# Editing a nanobody against a RelE/ParE family toxin

The target was a RelE/ParE family toxin from a type II toxin-antitoxin system.

Target sequence: MVSKLIITTDAEQDLDSIYDYILNHFLSPQAAENTMSNIKLGIKRILDIPEIGINVSERVGREFPAEQKLRMLIVGSYLVFYIIDAQTAVILRVTHQKRDWISLFK

Starting nanobody: QLQLVESGGGLVQAGGSMRLSCAASGSIFFKVMGWHRQAPGKQRELVAAIDAFEAKYDDSVKGRFTISRDNTKNTVYLQMNSLKVEDTAVYYCARILETLPGETFYWGQGTQVTVSS

The site combined helical target residues, including E12, L15, D16, M36, I39, K40 and I43, with strand residues such as L5, I6, I7, T88 and V90. It offered both hydrophobic surface and charged side chains. Residues are numbered sequentially along each chain, without an antibody numbering scheme.

All structures, and all judgments of whether binding rose, fell or held, were computed rather than measured. Each variant was made from the best design so far, called the parent, and compared with it.

## 1. F105Y

The binder's F105, in CDR3, had no stable contact with the target. With tyrosine there, predicted binding was on a par with the parent, which was kept.

Y105 made no stable contact either. Elsewhere, binder E98 gained a salt bridge to target K4, while binder L100 lost its contact with target I6.

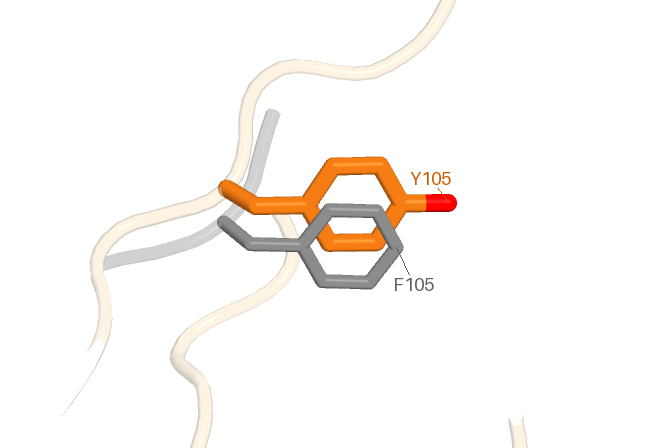
F105Y, with the old side chain in gray and the new in orange; target residues, blue in these close-ups, are too distant to appear here. Here and below, any dashes link polar atoms that lie close in one sampled model; only those that persist from model to model count as bonds in the text.

## 2. F30W

In CDR1, the binder's F30 nestled against target I7, L15, M36, I39, K40 and I43. In this binder, F30W did not appreciably alter predicted binding, and phenylalanine stayed.

Tryptophan reached the same residues, suggesting that this largely hydrophobic patch can accommodate a bigger ring without rewarding it. Binder F29 lost contact with target K40, as did binder framework residue T72 with target E33.

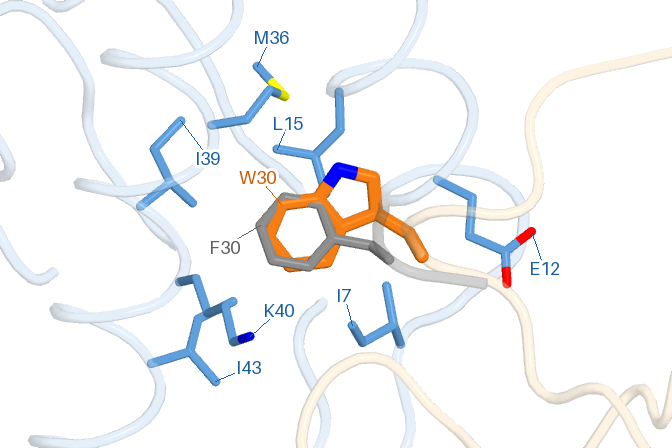
F30W among target I7, L15, M36, I39, K40 and I43.

## 3. K31L

This edit put leucine in place of the binder's K31, a CDR1 lysine that formed a salt bridge with target D16. The predicted consequence was much worse binding, and the edit was dropped.

The nanobody could no longer be placed reliably on the target. Leucine cannot pair with a carboxylate, so the missing salt bridge is the likely cause.

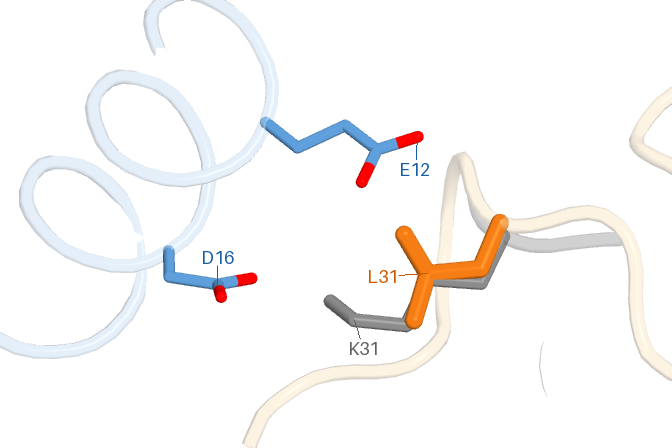
K31L beside target E12 and D16.

## 4. P101G

The binder's P101 sat in CDR3 without a lasting target contact. With glycine there, predicted affinity improved, and this variant became the parent.

G101 made no lasting contact either, so the contacts do not explain the gain. Trading rigid proline for flexible glycine may have let the loop settle more comfortably.

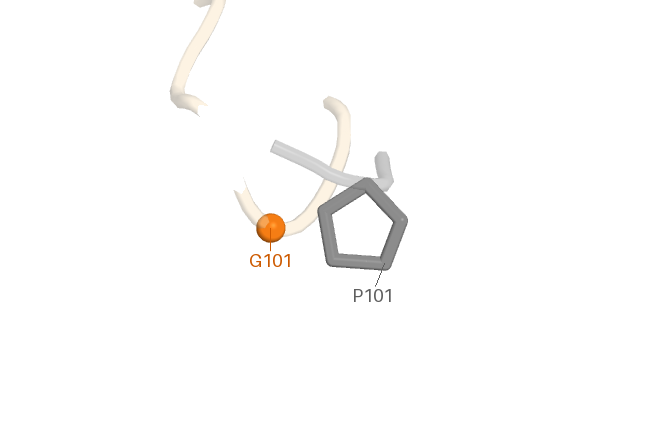
P101G, with no target residue near enough to draw.

## 5. F30N

Here asparagine replaced the binder's F30, the ring lying on the patch around target L15, M36 and I39. The result was a large loss of predicted binding relative to the parent, which stood.

No trustworthy model of the complex emerged. Unlike phenylalanine or tryptophan, a small polar amide probably covers too little of this greasy surface and is costly to bury.

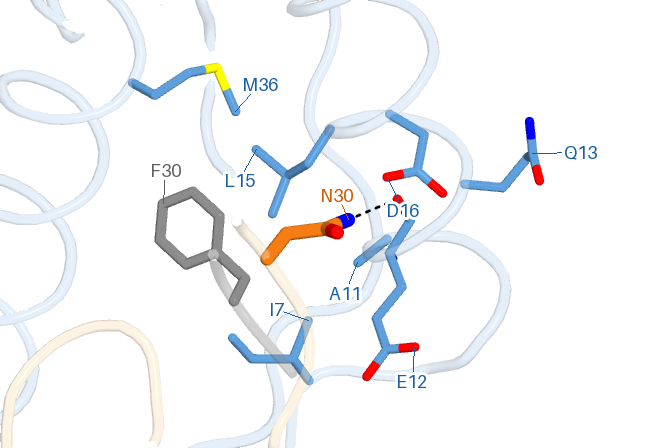
F30N with nearby target residues, including I7, E12, L15 and M36.

## 6. K56T/E98L/E103S

Of these binder residues, only E98 in CDR3 grazed the target, at K4, L5 and I6. K56 in CDR2 and E103 in CDR3 had no consistent partners. Together, the edits left predicted binding about the same and were not carried forward.

L98 brushed target L5 and I6, while T56 and S103 remained unengaged. These three charges appear to have mattered little, although opposing effects could have cancelled.

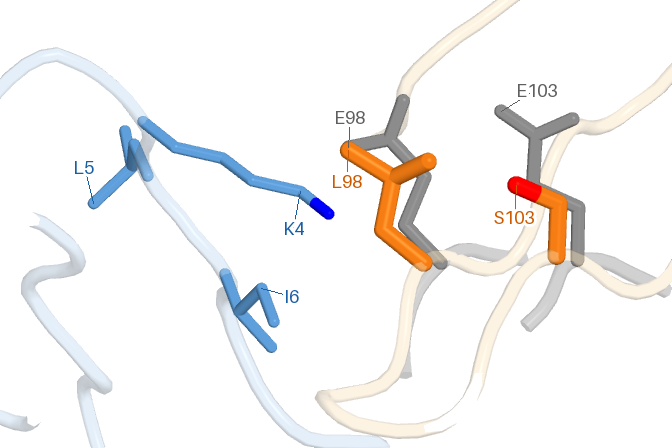
E98L and E103S, shown with target K4, L5 and I6.

## 7. L100F

In the parent, L100 of CDR3 rested on target strand residues I6 and T88. When it became phenylalanine, predicted binding worsened, so leucine was retained.

The ring lay against target V90 instead. Hydrophobicity alone seems insufficient here, and branched leucine may fit the strand surface better than a flat ring.

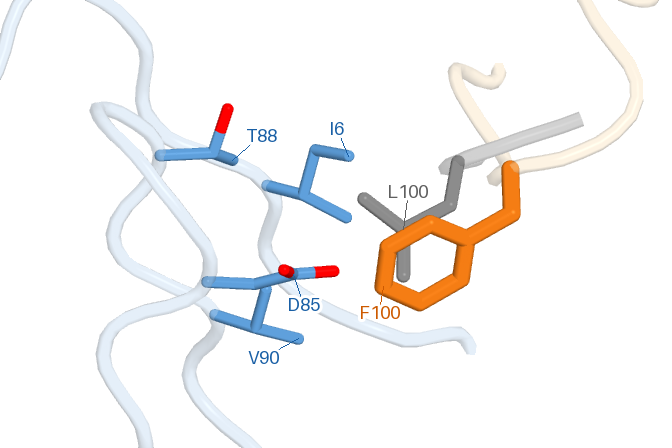
L100F near target I6, D85, T88 and V90.

## 8. K31H/A52E/R95N

All three binder positions made polar contacts. K31 paired with target D16, A52 in CDR2 made a backbone hydrogen bond to target K40, and R95 in CDR3 formed a salt bridge with target E12. Predicted affinity fell far below the parent's, and the variant was discarded.

Its placement was too uncertain to read contacts from. Replacing both salt-bridging side chains is a plausible cause, but the individual effects cannot be separated.

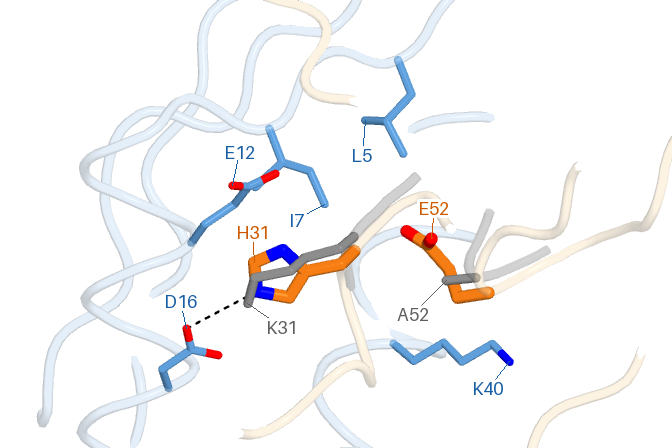
K31H and A52E with target L5, I7, E12, D16 and K40.

## 9. K31Y/A52I/L97Y

This variant changed binder K31 and A52, the partners of target D16 and K40, along with L97 in CDR3, which skimmed target T9 and E12. Modelled binding showed a large loss against the parent, so the set was rejected.

No dependable binding geometry was found. Since K31L alone had been very damaging, losing the lysine could account for this result, leaving the other two edits hard to judge.

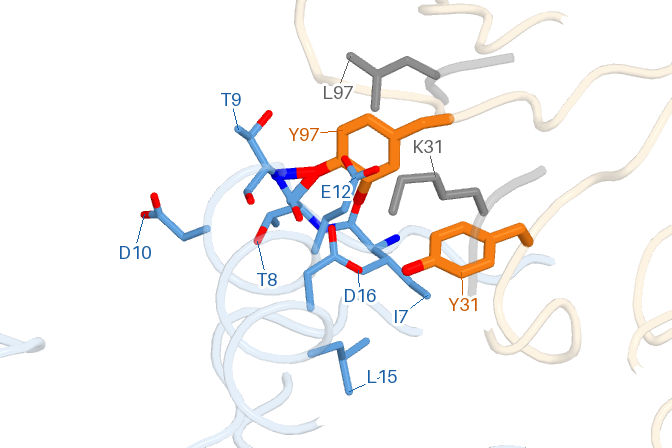
L97Y and K31Y with target residues including T9, E12 and D16.

## 10. F30L/F53V/R95S

The binder's F53, in CDR2, lay against target L5, K40, I43, K44 and L47. Its F30 covered the adjoining hydrophobic patch, and its R95 paired with target E12. Editing all three sharply reduced predicted binding, and the parent stayed.

The complex could not be modelled with confidence. Shrinking two aromatic side chains while removing a salt bridge probably stripped away too much of the interface, though no single edit can be blamed.

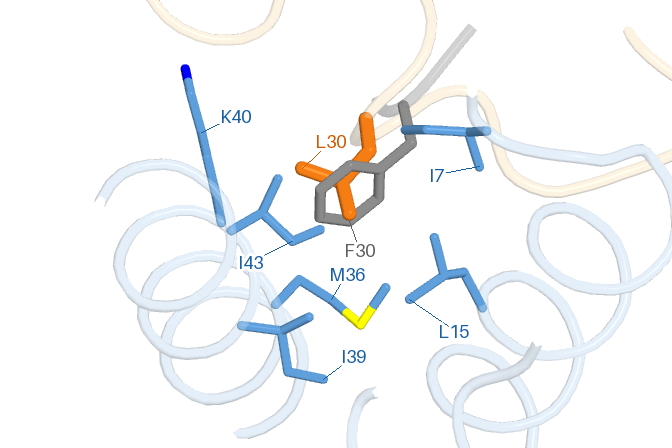
F30L among target I7, L15, M36, I39, K40 and I43.

## 11. F29I

The binder's F29, in CDR1, leaned on target M36 and K40. The computed consequence of isoleucine there was weaker binding, and the edit was set aside.

I29 still touched M36 but no longer K40. The longer aromatic side chain probably spans the methionine and the lysine's hydrocarbon stem better.

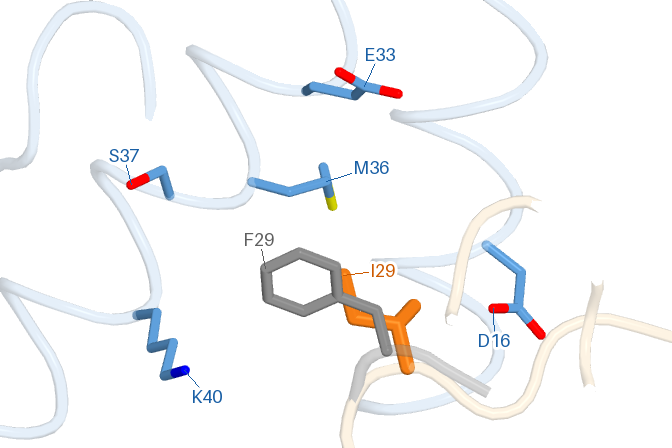
F29I near target E33, M36, S37 and K40.

## 12. L100D

Aspartate replaced the binder's L100, which had contacted target I6 and T88. Predicted affinity diminished, and the parent was unchanged.

D100 had no persistent target contact, as might be expected of a short, charged side chain facing a mostly nonpolar surface. Binder E98 gained a salt bridge with target K4, which apparently did not compensate.

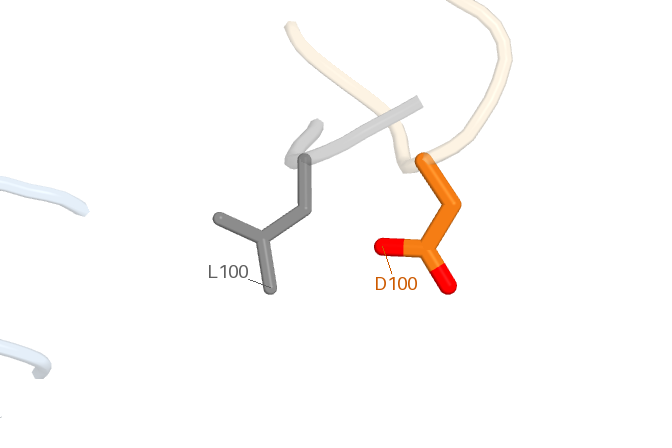
L100D, with the old binder laid onto the new pose and no target residue close enough to draw.

## 13. F29R/F30G/E103P

Binder F29 and F30 shared target M36 and K40, with F30 extending across the hydrophobic patch, while binder E103 had no regular partner. The triple variant showed a large predicted loss of binding and was not kept.

How it would sit on the target was unclear. Glycine leaves no side chain to cover the patch, a likely cause given F30N, but the other edits may have contributed.

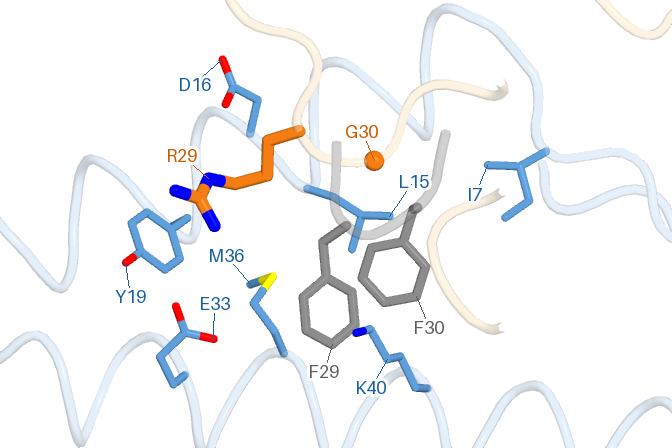
F30G and F29R with target residues including I7, L15, M36 and K40.

## 14. L97Y

The binder's L97, in light contact with target T9 and E12, was now edited alone. L97Y boosted predicted binding, and the variant became the parent, with P101G still in place.

Y97 only grazed T9, so the contacts offer no clear reason. The gain does show that an edit from an unfavorable combination, here variant 9, can be useful by itself.

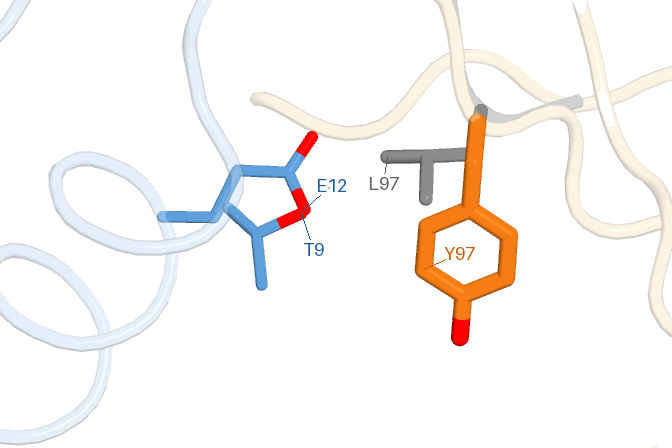
L97Y beside target T9 and E12.

## 15. K31N

Asparagine took the place of binder K31, the salt-bridge partner of target D16. Predicted binding worsened greatly, and lysine stayed.

No reliable bound arrangement emerged. Asparagine is polar but short and neutral, so the position probably needs lysine's charge, reach or both. That also fits the variants carrying leucine, histidine or tyrosine there.

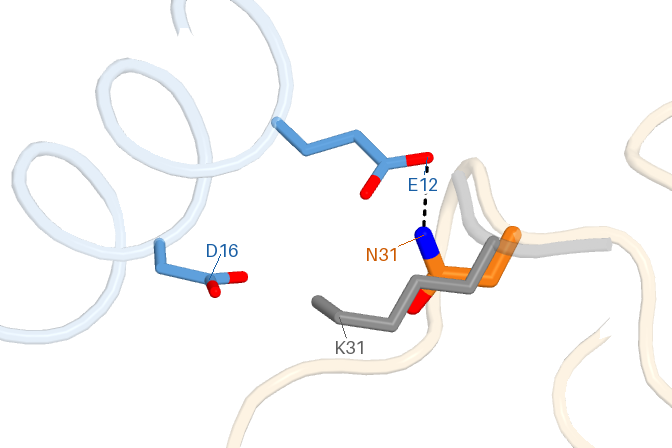
K31N beside target E12 and D16.

## 16. D51N/A52I/F105Y

Binder D51 in CDR2 and F105 in CDR3 lacked stable target contacts, while A52 made its backbone hydrogen bond to target K40. Predicted affinity improved over the parent, and all three edits were kept.

I52 now packed against K40 in place of the hydrogen bond, while N51 and Y105 had no stable partners. That packing may have helped, and F105Y alone had been neutral in an earlier parent, but neither A52I nor D51N was isolated.

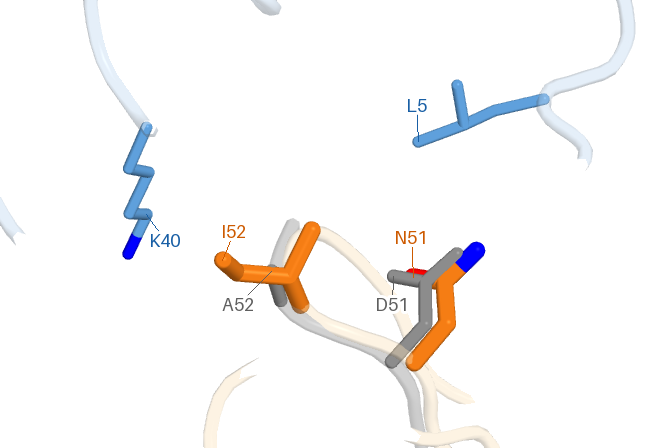
A52I and D51N with target L5 and K40.

## The final design and what this target wants

The best design was variant 16, carrying D51N/A52I/L97Y/P101G/F105Y. Its predicted binding was far better than the starting nanobody's, and its interface was modelled with confidence.

Final sequence: QLQLVESGGGLVQAGGSMRLSCAASGSIFFKVMGWHRQAPGKQRELVAAINIFEAKYDDSVKGRFTISRDNTKNTVYLQMNSLKVEDTAVYYCARIYETLGGETYYWGQGTQVTVSS

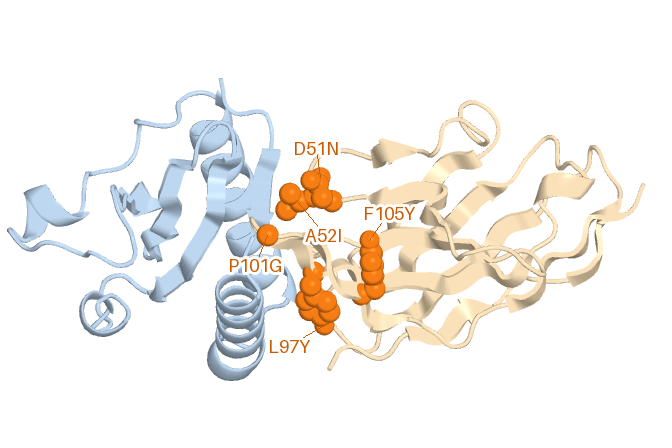
The whole final complex, with the target pale blue, the binder pale orange and side chains that differ from the start as orange spheres.

The predictions favor an aromatic core on the binder. Position 30 suited phenylalanine or tryptophan against target I7, L15, M36, I39, K40 and I43, and position 29 did better with phenylalanine than isoleucine. F53 covered the adjoining surface, although it was never edited alone.

Beside that core, they favor positive side chains facing the target's acids: binder K31 for D16 and, less certainly because it changed only in combinations, binder R95 for E12. On the strands they favor leucine at binder position 100, which finally contacted target I6, D85, T88 and V90.

The edits to avoid, by these predictions, are replacing K31, making position 30 small or polar, and putting phenylalanine or aspartate at 100. The predicted gains all came around these anchors, from glycine at 101, tyrosine at 97 and the combined D51N/A52I/F105Y.